# Interface mutations in a nanobody against a Capnocytophaga DUF4325 protein

The nanobody covered a mostly helical surface of a DUF4325 domain-containing protein from Capnocytophaga, where aromatic and aliphatic side chains lay alongside charged patches. Every structure and binding outcome described here came from computational prediction rather than measurement.

Target sequence: METKKQHLIVKNIIDSDLAVSSDDGKKVYQAIVEALRRENIVELDFQGITIVITAFLNMAIGKLYQDFKGDFLNLHLKLVNVDDKDKALFKMVATYAKEYFANQEAFEQAVEEIL

Starting nanobody: EVQLVESGGGLVQPGGSLRLSCAASGRTFSIVAMAWFRQAPGQEREFVAGIYWFSERTLYADSVRGRFTNSRDNSKNTLYLQMNSLRAEDTAVYYCAAVTLSNPETFNPDNLPAYWGQGTLVTVSS

Modelled complex:
């Protein structure tokens, strides 16, 4: 089956210009996972989004590292029209989520020893 | 650098309900878990409920399971503790804690900094 590009517009998925909730993040996550499991390349388009916060990004982007390896995501998920002011936040969310899921059992054991 | 502010404590009758809030600010992208603890007078601080930030998996102490529920605000970095069927033994100062990952490039389970709020008092009395 031929690899296809799928263009997902965040504003259309969440029906808002504010990417600020975990629930909306989950909607985006689900759309990405569906497309990636069909082996499509996903362009995730942030056109028209005015505010992005960690609550949204942890669910939309960070959670993907639970299901997919970073090398796979680097090749198959492309973020477009991300405002320059938000690029550092996107990078931090992805970096922290990747490290967390790569070591999840050890992190959770260590957290429970603190708790 | 994470700051936590608890609110929602107060006086409630046995069998009543109360909802605590913990608002996180600062480097919230580094949070990997958040939890509620409580400390009654003359007692050691004890774990009440926790949540892993990315997976949203929740943990409860046996003494509160089925009565207390953790949840997150969809639009804020805020952790809630819904406390139902309250008992006199639930009387305590309730603290919010956040466990963070200080360096995403180097995993170190012995260096997971925790940040604590100032606490909010819950009194269950008739």
């Amino acid at each position: 089956m031929e690899t296809k590009k799928q263009h997902l517009i965040v504003k259309n998925i969440i029906d808002s210009d504010l990417a600020v909730s975990s629930d909306d993040g989950k909607k985006v996550y689900q759309a990405i996972v569906e497309a990636l499991r069909r082996e499509n390349i996903v362009e995730l388009d942030f056109q028209g989004i005015t505010i992005v916060i960690t609550a949204f990004l942890n669910m939309a982007i960070g959670k993907l590292y639970q299901d997919f390896k970073g090398d796979f995501l680097n090749l198959h998920l492309k973020l477009v029209n991300v405002d320059d002011k938000d690029k550092a936040l996107f990078k931090m969310v992805a970096t922290y989520a990747k490290e967390y899921f790569a070591n999840q059992e050890a992190f959770e054991q260590a957290v429970e020893e603190i708790l | 650098e994470v700051q936590l502010v608890e609110s929602g404590g107060g006086l409630v009758q046995p069998g009543g309900s109360l909802r605590l809030s913990c608002a996180a600010s600062g480097r919230t992208f580094s949070i990997v878990a958040m939890a509620w603890f409580r400390q009654a007078p003359g007692q050691e601080r004890e774990f009440v409920a926790g949540i892993y930030w990315f997976s949203e998996r929740t943990l409860y102490a046996d003494s509160v399971r089925g009565r207390f529920t953790n949840s997150r605000d969809n639009s804020k970095n805020t952790l809630y503790l819904q406390m139902n069927s309250l008992r006199a033994e639930d009387t305590a100062v309730y603290y919010c804690a956040a466990v963070t990952l200080s360096n995403p490039e180097t995993f170190n389970p012995d260096n997971l900094p925790a940040y604590w709020g100032q606490g909010t008092l819950v009194t269950v009395s008739s």

Residues were numbered sequentially along each chain. Initially, CDR1 and CDR3 met the target helix bearing Y96 and Y100, while CDR2 reached target Y100, F101 and the charged K26, E108 and E112. The framework contacted target S22, D23, T54 and L115. Each design was made from, and compared with, the best so far, termed the baseline.

## Design 1: Y52N

The predicted interaction with the target suffered with Y52N. The CDR2 tyrosine had rested against target E108 and V111 and hydrogen-bonded to E112 and the E108 backbone. Asparagine probably could not replace the ring's packing, although the variant could not be placed reliably.

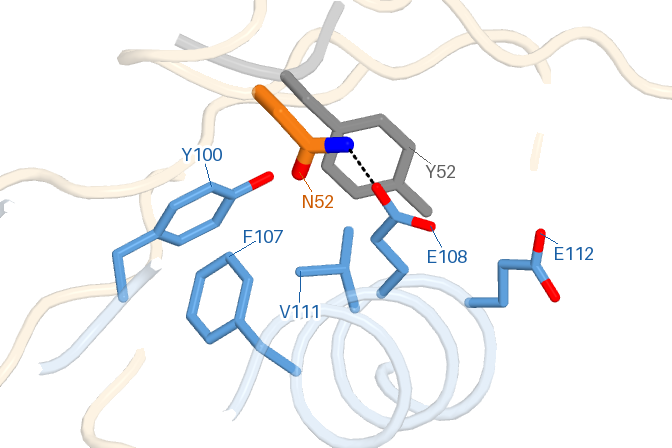
Y52N, with the old side chain in gray, the new in orange, and target residues including E108, V111 and E112 in blue. Only one of the repeated predictions is pictured each time, with dashes for its possible hydrogen bonds; only those that persist from model to model count as bonds in the text.

## Design 2: F54G

In silico, F54G lowered affinity. This CDR2 phenylalanine had nestled among target N58, A97, Y100 and F101. The variant's binding mode was uncertain, but removing the side chain presumably left that partly aromatic site unfilled.

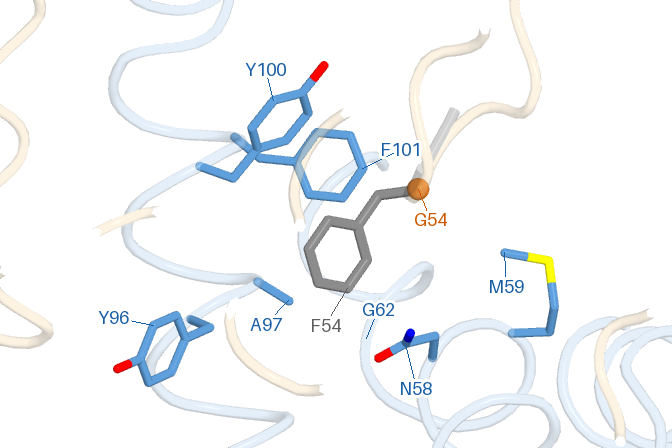
F54G, overlaid on the baseline pose, near target N58, A97, Y100 and F101.

## Design 3: F29M

Introducing F29M was predicted to raise binding, and this design became the baseline. In CDR1, phenylalanine had contacted target M92 and Y96, whereas methionine kept only Y96. Binder E56 also lost its packing against target M59. These losses did not explain the gain.

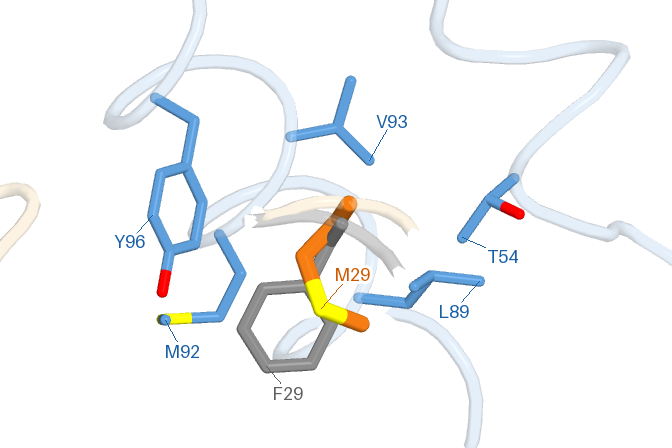
F29M beside target M92 and Y96.

## Design 4: V32D, Y52L, L112F, A114S

With V32D, Y52L, L112F and A114S in place, modelled binding was far weaker than for the baseline. Binder V32 (CDR1) had met target Y100, and binder Y52 had engaged target E108, V111 and E112. In CDR3, L112 had covered target F107 and A110, while A114 grazed target I114. No dependable complex emerged. A charge beside target Y100 or the lost tyrosine ring could have contributed, but neither was isolated here.

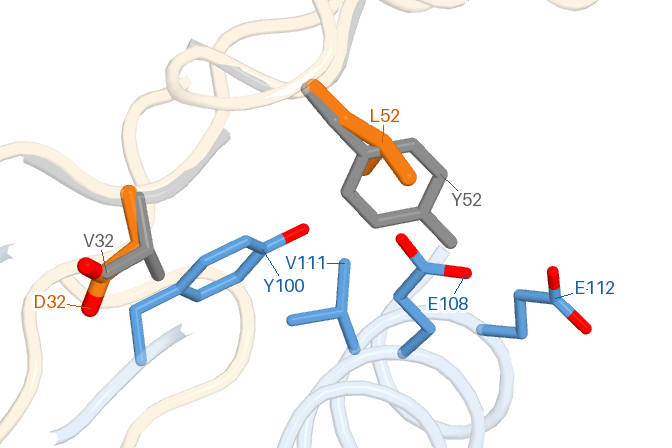
Y52L and V32D, overlaid on the baseline pose, with target Y100, E108, V111 and E112.

## Design 5: S55D, R57N, E105K, F107I

For S55D, R57N, E105K and F107I, the predicted outcome was a large loss of affinity. In CDR2, S55 had brushed target K63 and Q66, and R57 had formed salt bridges with target E108 and E112. In CDR3, E105 had no persistent partner, while binder F107 lay against target E99, N103 and F107. Losing the salt bridges was one plausible cause, though the new contacts were unresolved.

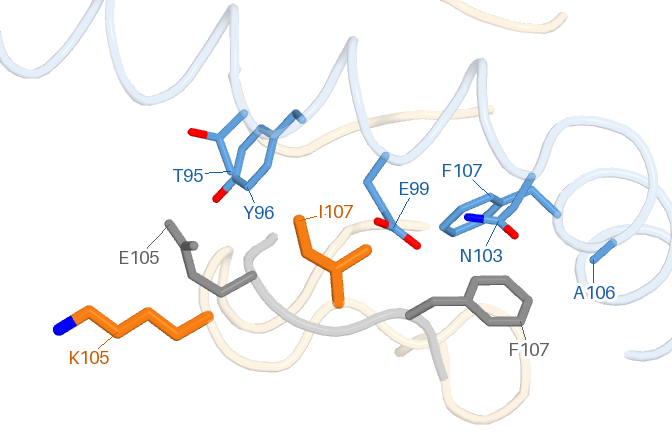
Binder mutations F107I and E105K, with target E99, N103 and F107.

## Design 6: R27V, T28V, F54T, E105W

With R27V, T28V, F54T and E105W, the nanobody appeared to bind less tightly in the prediction. In CDR1, R27 had hydrogen-bonded to target Y96 and T28 had skimmed target T54. Binder F54 had occupied the site around target Y100, and binder E105 had been free. The variant's placement was doubtful, and the loss could not be assigned to any one mutation.

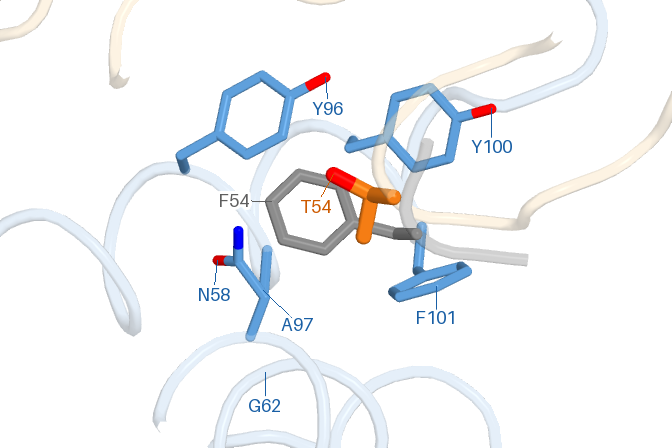
F54T among target N58, G62, Y100 and F101.

## Design 7: P104M, F107E

The computed interaction suffered greatly with P104M and F107E. Binder P104, in CDR3, had leaned on target T95 and Y96, and binder F107 on target E99, N103 and F107. Glutamate may have been repelled by target E99, and replacing proline may have loosened the loop, but no clear arrangement emerged to support either idea.

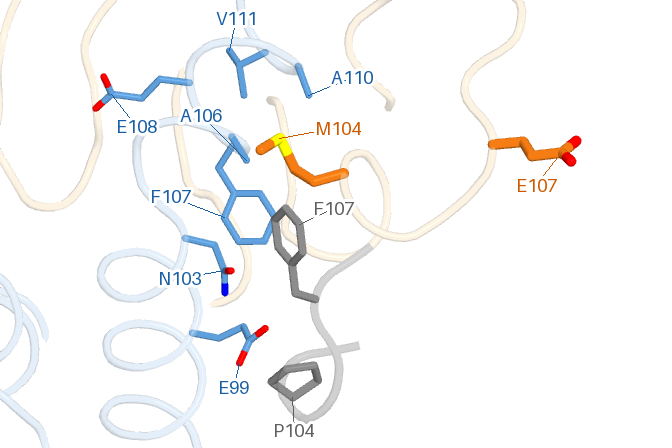
P104M and F107E, overlaid on the baseline pose, near target E99, N103 and F107.

## Design 8: M29F, Y52D, E105D, A114E

In silico, M29F, Y52D, E105D and A114E sharply lowered affinity. M29F restored the original residue beside target Y96, while binder positions 105 and 114 had made little or no contact. Y52D exchanged a ring for a carboxylate where target E108 and E112 had been partners, suggesting repulsion. Its share of the loss, like the variant's geometry, remained unknown.

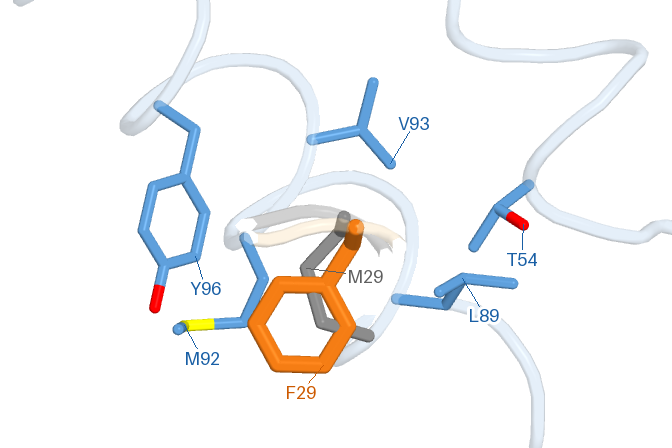
M29F, overlaid on the baseline pose, beside target M92 and Y96.

## Design 9: A33P

Introducing A33P was expected to lower binding substantially. This CDR1 alanine had only grazed target V111, so lost contact hardly explained the result. Proline, which restricts the backbone and lacks an amide hydrogen, may have distorted the loop's base; the variant had no well-defined placement.

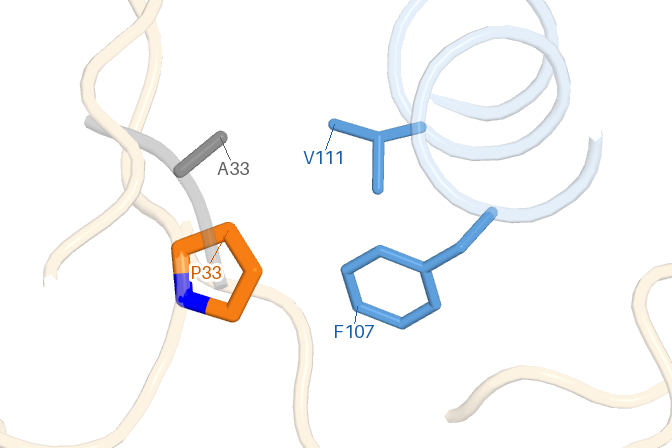
A33P near target F107 and V111.

## Design 10: S55Y

With S55Y in place, predicted binding was much weaker than for the baseline. The CDR2 serine had made glancing contact with target K63 and Q66. Tyrosine may have been too bulky there, although the complex was too uncertain to establish a clash.

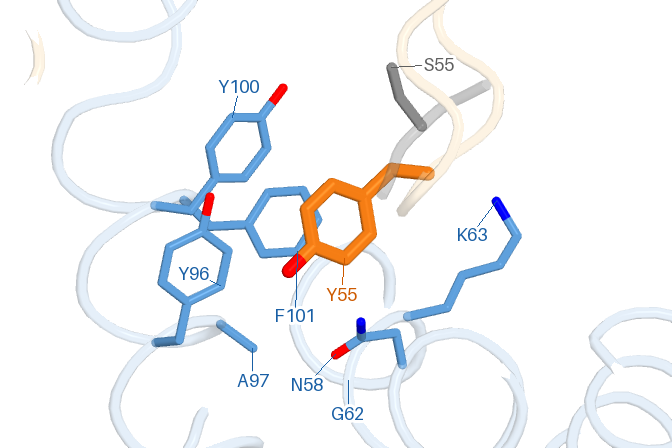
S55Y with target N58, G62 and K63.

## Design 11: L101V

For L101V, the predicted outcome was a loss of affinity. The CDR3 leucine had spanned target Y96 and F107. Valine's contacts could not be determined, but its shorter, β-branched side chain probably reached those rings less well.

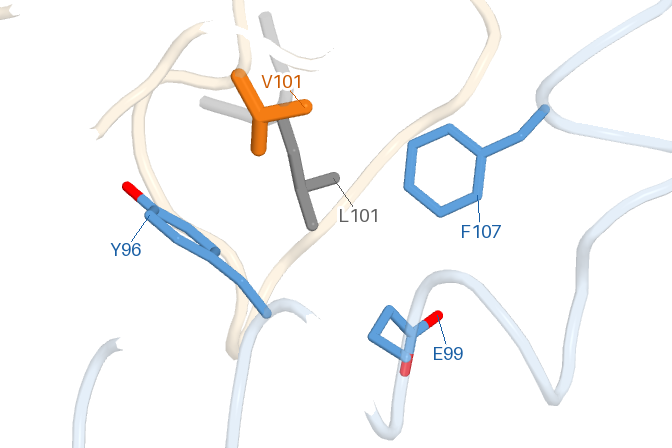
L101V beside target Y96, E99 and F107.

## Design 12: T28H

With T28H, the modelled nanobody appeared to bind less tightly. Binder T28 had touched target T54 only lightly, and the variant gave no trustworthy orientation, so the contacts left this loss unexplained.

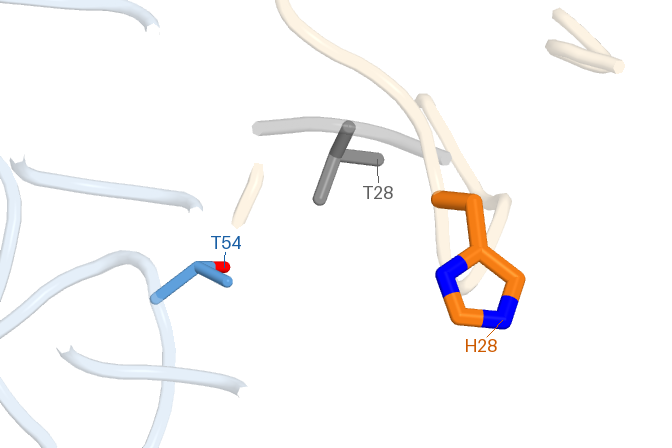
T28H, overlaid on the baseline pose, beside target T54.

## Design 13: F54E

The predicted interaction suffered severely with F54E. The ring had packed against target N58, G62, A97, Y100 and F101. Although glutamate could not be positioned reliably, the cost of burying a charge there could explain why it fared worse than glycine had against the earlier baseline.

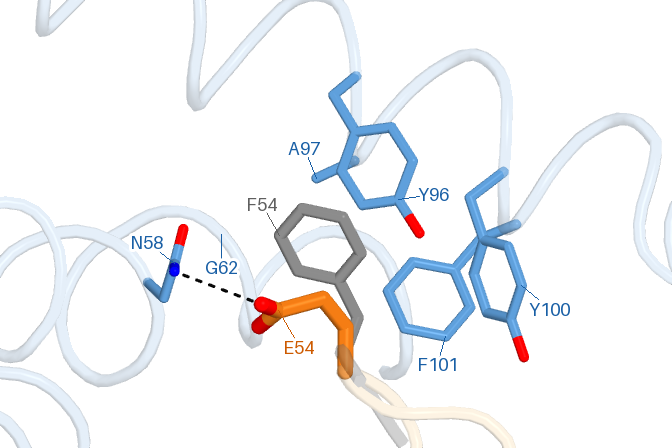
F54E among target N58, A97, Y100 and F101.

## Design 14: R27N, R57Y

In silico, R27N with R57Y greatly lowered affinity. Binder R27 had hydrogen-bonded to target Y96, and binder R57 had paired with target E108 and E112. The new interface was indeterminate. Neutral tyrosine could not preserve the salt bridges, but either mutation might have driven the loss.

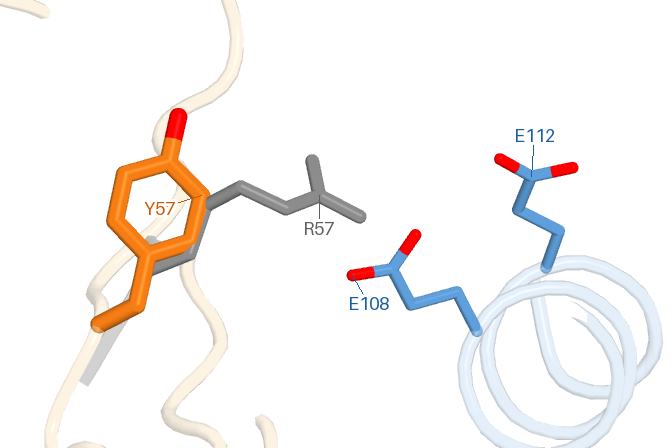
R57Y with target E108 and E112.

## Design 15: M29W, F54Y, P104I, A114L

Introducing M29W, F54Y, P104I and A114L was predicted to raise binding, and all were carried into the baseline. Where methionine had met only target Y96, tryptophan also covered L89, M92 and V93. Binder Y54 retained the ring's contacts except target G62. In CDR3, I104 kept target T95 but lost Y96, and L114 packed against target I114, which alanine had merely brushed.

Elsewhere, binder T28 settled against target T54, framework N74 and N77 gained hydrogen bonds to the backbones of target S21 and A55, respectively, and binder V99 lost target V111. Broader hydrophobic coverage plausibly helped, though no mutation could be credited alone.

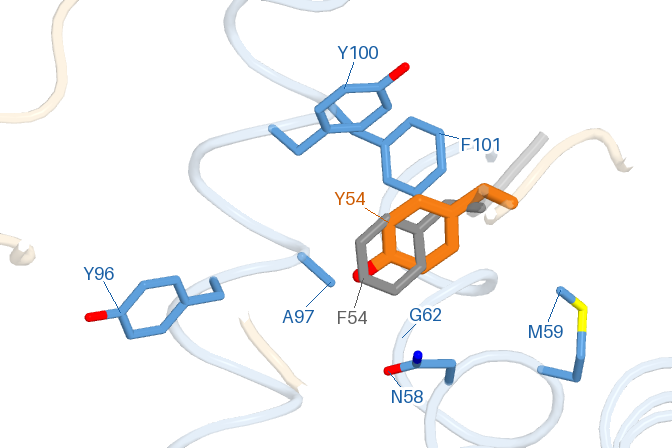
F54Y among target N58, A97, Y100 and F101.

## Design 16: Y52F, F107L

With Y52F and F107L in place, computed binding was stronger, and the pair joined the baseline. Binder F52 kept target E108 and V111 and added packing against E112, suggesting that the hydroxyl was dispensable. Binder position 107 shifted from target Y96 and E99 to target E99 and F107. Meanwhile, binder S30, Y54 and N74 lost contacts with target Y96, A97 and S21, respectively. The mutations' contributions were not separable.

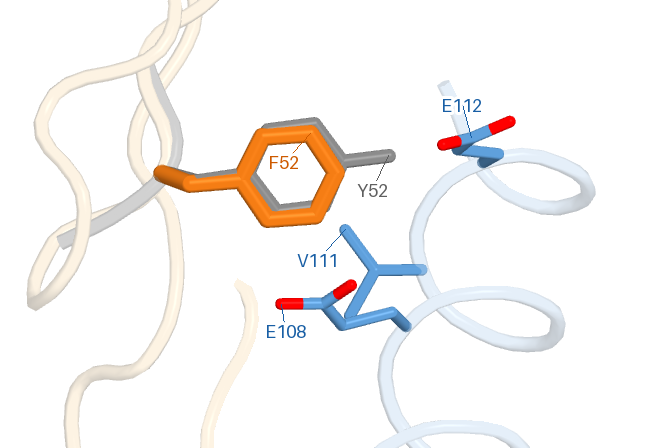
Y52F beside target E108, V111 and E112.

## Design 17: W53L

For W53L, the predicted outcome was a gain of affinity, and the mutation was kept. Both side chains at this CDR2 position only skimmed target N58 and M59. However, binder Y54 gained packing against target K63, and framework N74 and N77 regained hydrogen bonds to the target S21 and A55 backbones. The smaller residue may have let the nanobody seat more closely.

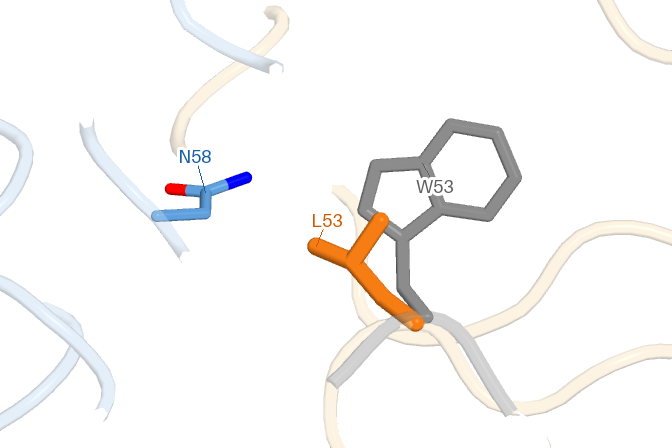
W53L near target N58.

## Design 18: E105G

With E105G, the nanobody was predicted to bind about as tightly, and the baseline was retained. Neither residue at this CDR3 position consistently touched the target, in keeping with the neutral result. Binder S30 and I104 gained packing against target Y96, while I104 lost its backbone hydrogen bond to that residue and its contact with target E99.

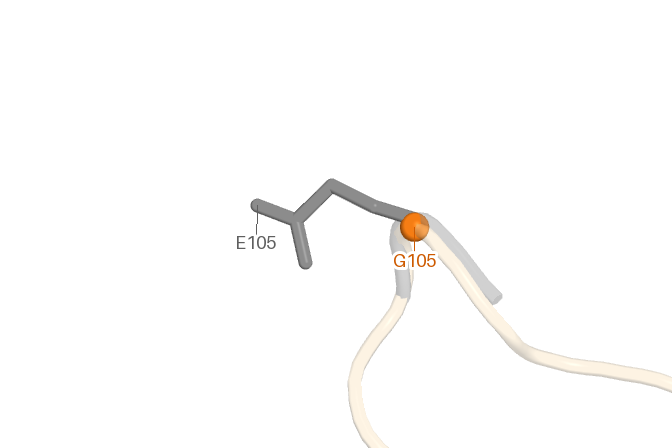
E105G, with no target residue close enough to be drawn.

## The final design and what the target favored

Design 17 was the best overall, with a confidently modelled interface and far better predicted binding than the start. It carried F29W, Y52F, W53L, F54Y, P104I, F107L and A114L.

Final nanobody: EVQLVESGGGLVQPGGSLRLSCAASGRTWSIVAMAWFRQAPGQEREFVAGIFLYSERTLYADSVRGRFTNSRDNSKNTLYLQMNSLRAEDTAVYYCAAVTLSNIETLNPDNLPLYWGQGTLVTVSS

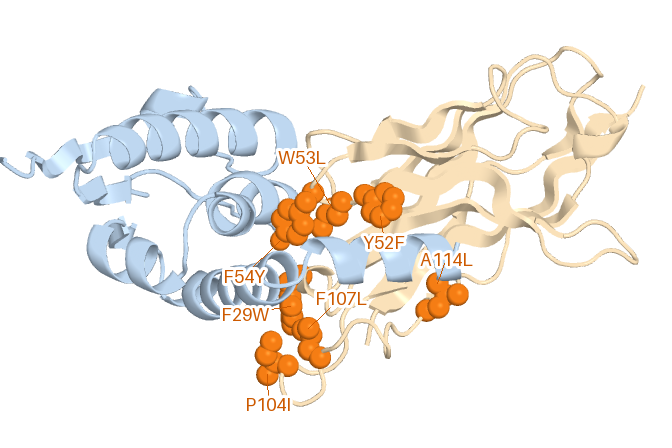
The final complex, with the target in pale blue, the binder in pale orange and side chains differing from the start as orange spheres.

The predictions favored an interface built on aromatic binder residues: W29 across the target's L89–Y96 stretch, F52 against target E108, V111 and E112, and a ring at position 54 beside target Y100 and F101. Aliphatic CDR3 residues at 99, 101, 104, 107, 112 and 114 covered the target from T95 to I114, with leucine preferred to valine at 101. Leucine was also preferred to tryptophan at binder position 53. Polar contacts completed the interface: binder R27 with target Y96, binder E56 and R57 with target K26 and E112, and framework N74 and N77 with the target backbone.

The predictions disfavored small or acidic replacements for the rings at binder positions 52 and 54, as well as proline at 33, tyrosine at 55, histidine at 28 and combinations that removed R57. Even positions with little target contact could not be assumed free to change.